The target is a glutaredoxin family protein from Devosia sp.

Target sequence: MQTSSSPHIELYTTPTCPDCRQLKLWFEQMGVVYVEHDLTQPDVAERARARTGVRVAPITVIGSKVYYGTHDAQRLKLRQDWPALFGRGA

Starting minibinder: QRKRSLLEEFLIFTRLYRRADRKIKALRGQGSDLFDEAMEEIAREALEELDSEEDVEEFLDAVAEDADDYGVIEAEKGKRIGKRILRELRRQ

Structure prediction before any mutation:
């Protein structure tokens, strides 16, 4: 069922991470709403590692899909998956 | 000092990954011929910074997946090359 208006997007970031900032700017330019989790806050790193198996920030989680890597690498994968994630060709 | 928090691991892995990504991205359009040399350089840096070979292997697997995303090399082949490089560096 693709009746959801937008997917639930979660980011795991750190305050000093340049790729984290670039990725957030890109999501905002695309008009995408996301929830940000700060890895420096208590237990957040542990939860991110347990949930995703990843130790590289930023991490983007959308449904069951996990994207990680630099903002360039994530944008490539997100563009490929975009129609399935958002129910659109754009 | 000997025990890194998971947050510290995230910071180190992220920094190493950004450097590795830059090297791998530079290989786009050049085929896979230069991948071994780049991966050896990346592995040497990771061995200096990470606490265990298991961490280095996990890191190199991630770099191999990054290379696949850019079309430099197939992920499974890149992972096999990374494991071979670690065996070779251990003999030194």
């Amino acid at each position: 069922m693709q009746t959801s208006s937008s997917p639930h997007i979660e980011l795991y970031t750190t305050p000093t991470c340049p790729d984290c900032r670039q990725l957030k700017l890109w999501f905002e330019q695309m008009g995408v709403v996301y929830v940000e989790h700060d890895l420096t806050q208590p237990d957040v790193a542990e939860r991110a590692r347990a949930r995703t198996g990843v130790r590289v920030a930023p991490i983007t989680v959308i449904g069951s899909k996990v994207y990680y890597g630099t903002h360039d690498a994530q944008r490539l994968k997100l563009r490929q998956d975009w129609p399935a994630l958002f129910g659109r060709g754009a | 000092q000997r025990k890194r928090s998971l947050l510290e691991e995230f910071l180190i892995f992220t920094r190493l990954y950004r450097r590795a990504d830059r090297k791998i991205k530079a290989l786009r359009g050049q085929g896979s011929d230069l991948f071994d040399e780049a991966m050896e350089e990346i592995a040497r840096e990771a061995l200096e910074e990470l606490d265990s070979e298991e961490d280095v292997e996990e890191f190199l697997d991630a770099v191999a997946e990054d290379a696949d995303d850019y079309g430099v090399i197939e992920a499974e082949k890149g992972k096999r090359i990374g494991k071979r490089i670690l065996r070779e560096l251990r003999r030194q």

Every structure here is a model, and every verdict on binding is a prediction drawn from a modelled interface rather than a measurement.

The bottom line on K25T is that predicted binding is unaffected. Lys25, in the binder's first helix, forms a salt bridge with the target's Asp72, while the shorter, neutral threonine makes no steady contact. That bridge seems dispensable, and the starting design remains the incumbent.

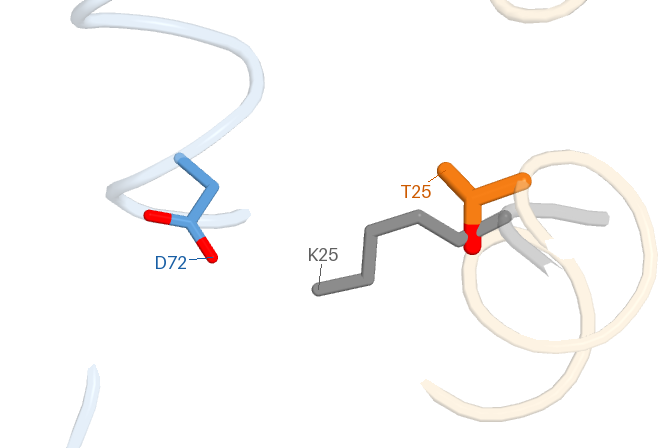
K25T beside the target's Asp72, with the old side chain in gray, the new one in orange and target residues in blue. In every panel, a dashed line is a polar contact in that particular model; only those that persist from model to model count as bonds in the text.

With E58D, the complex is predicted to form less readily. Glu58, in the binder's third helix, pairs with the target's Arg49 and Arg55. Aspartate has the same charge but is a carbon shorter, and it holds only Arg55. Reach probably matters here, and we keep the glutamate.

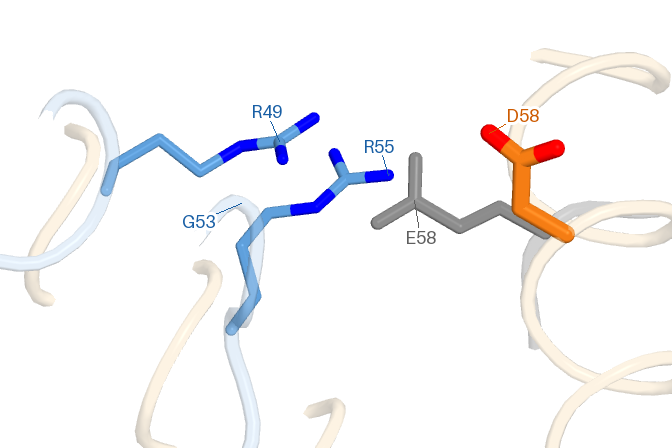
E58D with the target's Arg49, Gly53 and Arg55.

Introducing D66V into the binder raises its predicted affinity. Old and new side chains alike, in the third helix, only graze the target's Ala73, so the local contacts explain little. Elsewhere, the binder's Tyr17 gains packing against the target's Tyr68. Removing a charge beside a nonpolar residue may also help. This mutant becomes the incumbent.

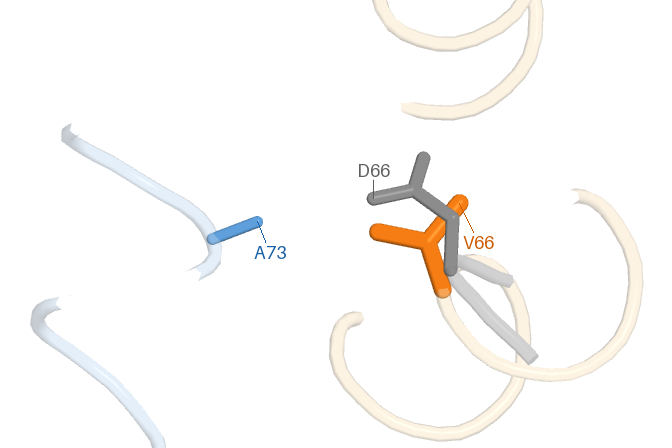
D66V beside the target's Ala73.

Relative to the incumbent, R18I weakens the modelled association. Arg18, in the binder's first helix, forms a salt bridge with the target's Asp19, whereas isoleucine merely brushes Asp19 and Thr70. The binder's Ala62 also loses its packing on the target's Tyr68. The likely cost is leaving an acid without its partner, so arginine stays.

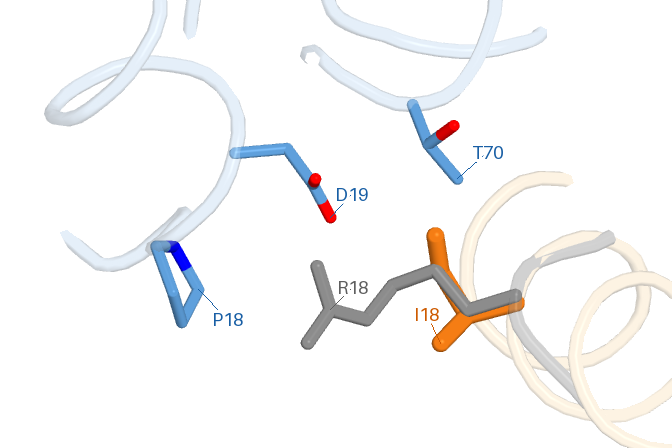
R18I with the target's Pro18, Asp19 and Thr70.

There is reason to expect that E74D makes binding neither stronger nor weaker. This position lies in a binder loop, where neither acid has a steady hold on the target. The incumbent stands.

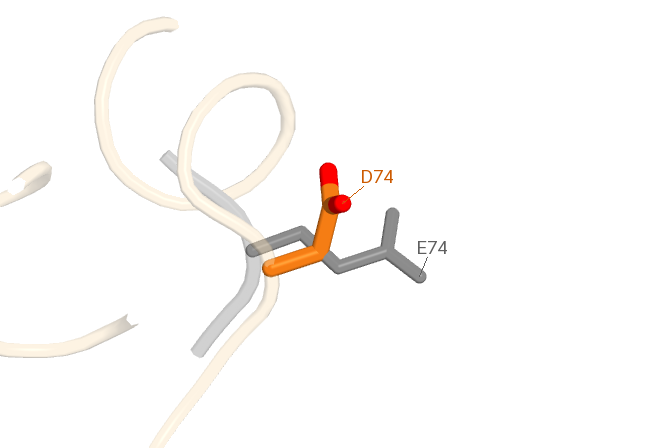
E74D, with no target residue close enough to draw.

For K77E, the prediction comes down to unchanged binding. We reverse a charge in the binder's fourth helix, but neither side chain engages the target, which presumably explains the indifference. The edit is not kept.

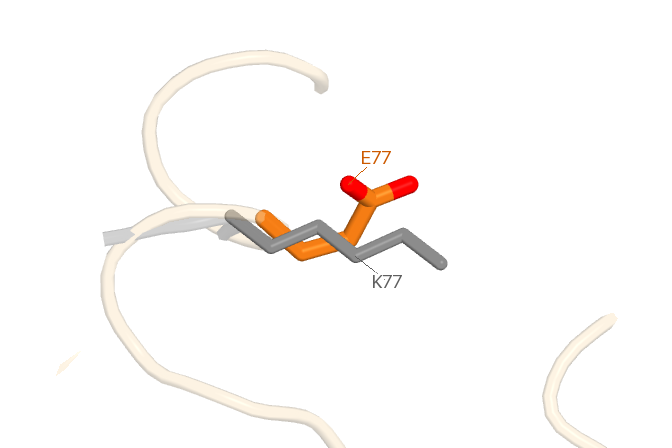
K77E, with no target residue within drawing range.

With Y17M, the modelled complex forms more readily. Tyr17, in the binder's first helix, lies against the target's Val56, Tyr68, Gly69 and Thr70, and methionine keeps only Val56. But look at the rest of the binder: Phe13 now packs on the target's Val56, Glu65 on its Tyr68 and Tyr70 on its Asp72, although Asp69 loses a salt bridge to the target's Lys77. Perhaps a slimmer, flexible side chain lets the surfaces settle together better than a rigid ring does. The new incumbent carries D66V/Y17M.

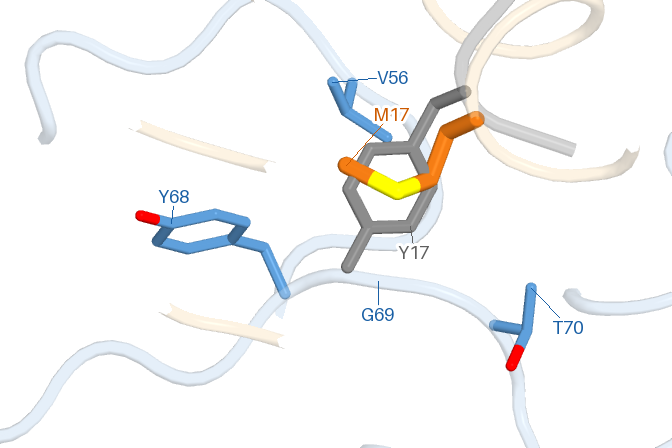
Y17M with the target's Val56, Tyr68, Gly69 and Thr70.

Putting F10D into the binder sharply lowers its predicted affinity. From the first helix, Phe10 nestles among the target's Leu39, Ala45, Val54, Arg55, Val56 and Ile59. With aspartate, the binder cannot be placed with confidence, so we have no new contacts to read. A small, charged group would plausibly leave this largely hydrophobic pocket unfilled and be costly to bury. Phenylalanine stays.

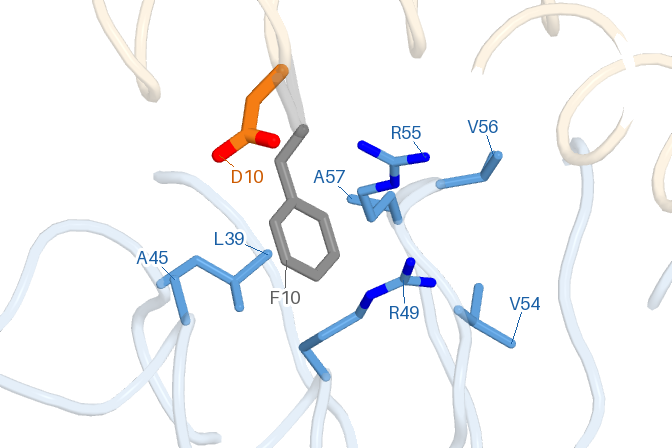
F10D laid onto the earlier design's pose, with the target's Leu39, Ala45, Arg49, Val54, Arg55, Val56 and Ala57.

Compared with the incumbent, E9Q does not alter the predicted association. Glu9, in the binder's first helix, rests against the target's Arg55 and forms a salt bridge with it. Glutamine offers a hydrogen bond instead. That appears to suffice, perhaps because the binder's Asp55 and Glu58 already supply negative charge to this arginine. We stay with the incumbent.

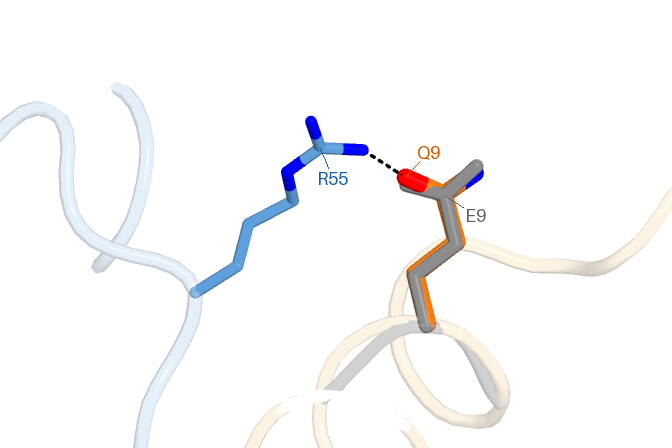
E9Q beside the target's Arg55.

We can expect E37A to leave binding about where it is. In the binder's second helix, neither the glutamate nor the alanine makes lasting contact with the target, and the edit is set aside.

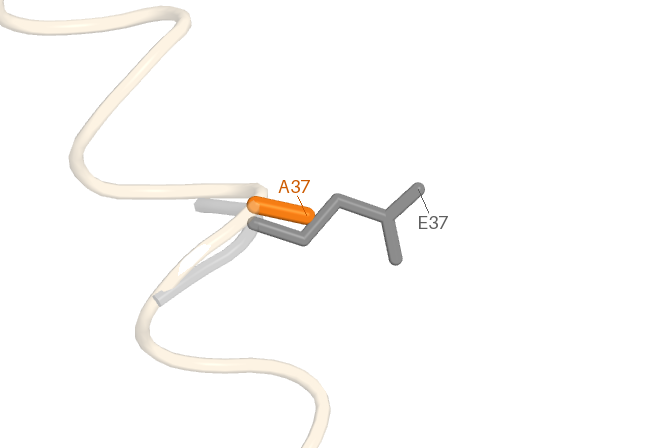
E37A, with no target residue near enough to show.

The verdict on Q1N is no change in predicted binding. This shortens an amide side chain at the binder's N-terminus, which has no stable contact with the target before or after. The incumbent holds.

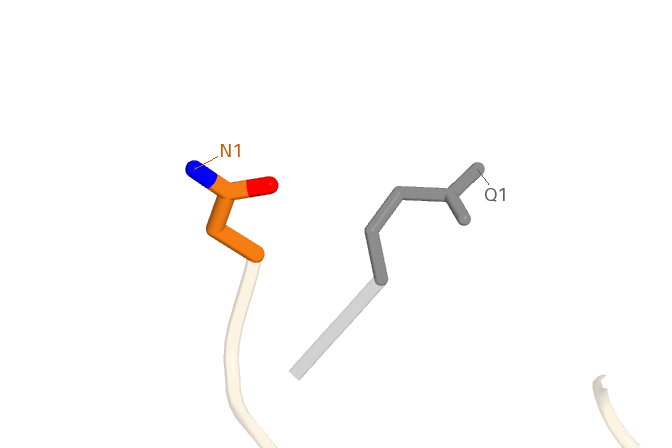
Q1N, with the old binder laid onto the new pose and no target residue close enough to draw.

With T14V, the complex is predicted to form far less readily. Thr14, in the binder's first helix, hydrogen-bonds to the backbone of the target's Ala57. Valine is nearly the same shape, but with a methyl in place of the hydroxyl it can only pack there. The binder's Leu11 gains packing on the target's own Thr14, while the binder's Asp69 comes away from the target's Lys77. Most likely, the damage comes from covering a polar backbone group while taking away its partner. We keep threonine.

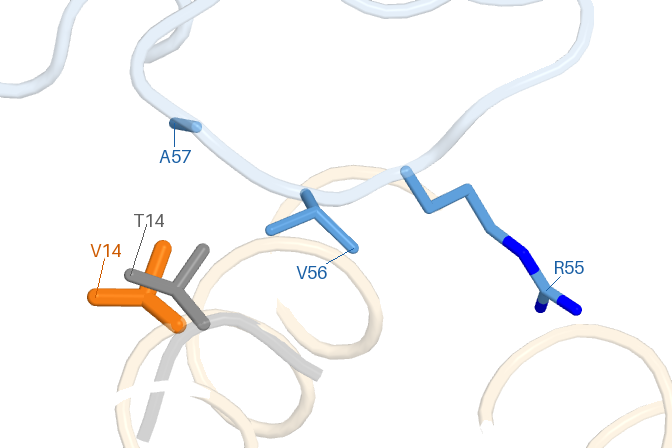
T14V with the target's Arg55, Val56 and Ala57.

Introducing I85L preserves the binder's predicted affinity. One hydrophobic side chain replaces another in the fourth helix, and neither is in steady contact with the target. The incumbent is unchanged.

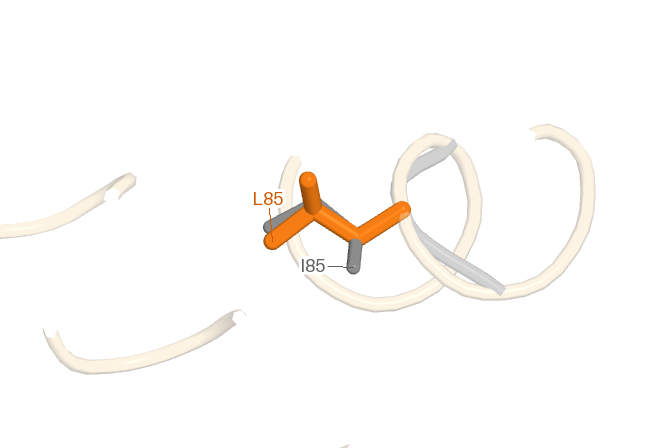
I85L, with no target residue in range to draw.

Against the incumbent, L11Q leaves the modelled association much the same. Leu11, in the binder's first helix, only skims the target's Thr14, and glutamine lets even that contact go. Apparently little depends on it, and the edit is not carried forward.

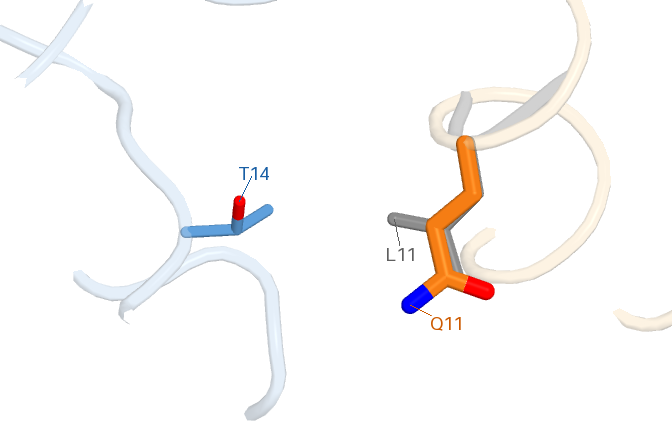
L11Q near the target's Thr14.

There is reason to expect that E58G makes binding weaker. Glycine gives up the salt bridges to the target's Arg49 and Arg55, and may loosen the binder's third helix. Packing is also lost between the binder's Phe13, Glu65 and Asp69 and the target's Val56, Tyr68 and Lys77, respectively. Both aspartate and glycine lose Arg49, which suggests that the long acid earns its place by spanning the arginines. Glu58 stays.

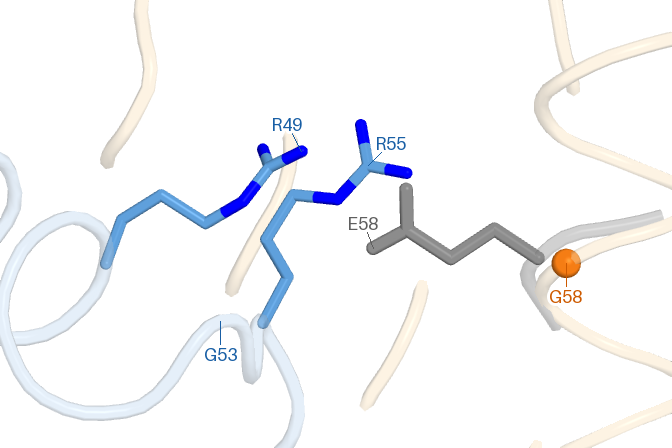
E58G with the target's Arg49, Gly53 and Arg55.

The bottom line on D69M is essentially the same predicted binding. Asp69, in the binder's third helix, packs on the target's Lys77. Methionine keeps that contact and adds the target's Ala73, but the extra packing brings no evident gain, and the incumbent remains.

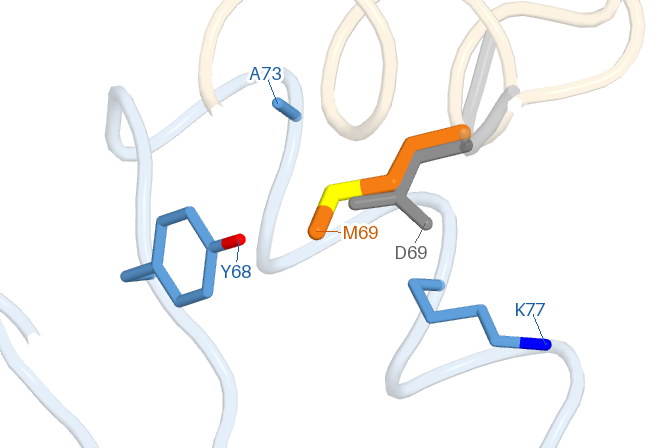
D69M with the target's Tyr68, Ala73 and Lys77.

The best design overall is therefore D66V/Y17M, predicted to bind far better than the start, with a confidently modelled interface.

Final sequence: QRKRSLLEEFLIFTRLMRRADRKIKALRGQGSDLFDEAMEEIAREALEELDSEEDVEEFLDAVAEVADDYGVIEAEKGKRIGKRILRELRRQ

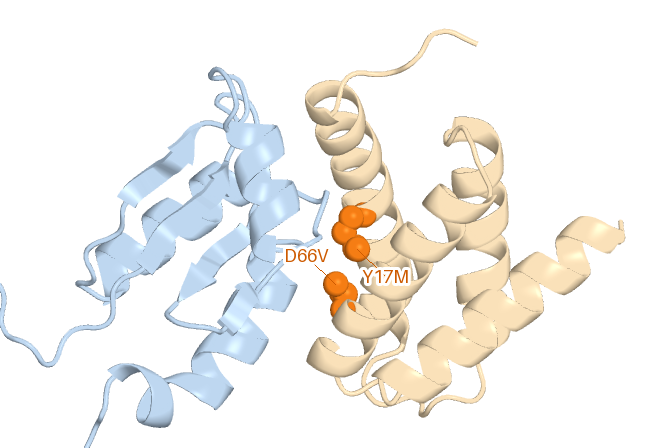
The whole final complex, with the target in pale blue, the binder in pale orange and the side chains that differ from the start as orange spheres.

So what does this target want from a binder? The predictions favor a first helix with a large hydrophobic side chain at position 10, phenylalanine here, filling the pocket around the target's Leu39, Val54, Val56 and Ile59. One turn along, they favor a hydroxyl at position 14 to meet the backbone of the target's Ala57. The binder's Leu6, Leu7 and Phe13 pack around this core, and its Tyr70 rests on the target's Ala73 and Leu76, though none of those binder positions is tested.

Around the core, the models favor arginine at binder position 18 for the target's Asp19, and glutamate at 58, long enough to reach both Arg49 and Arg55. They prefer methionine to tyrosine at 17 and valine to aspartate at 66, for less certain reasons. The salt bridges from binder positions 9 and 25 each look optional, and the edits away from the interface make little difference.

What the predictions warn against most is putting an acid into the hydrophobic pocket or removing the hydroxyl at position 14, followed by shortening Glu58 or trading Arg18 for a nonpolar residue.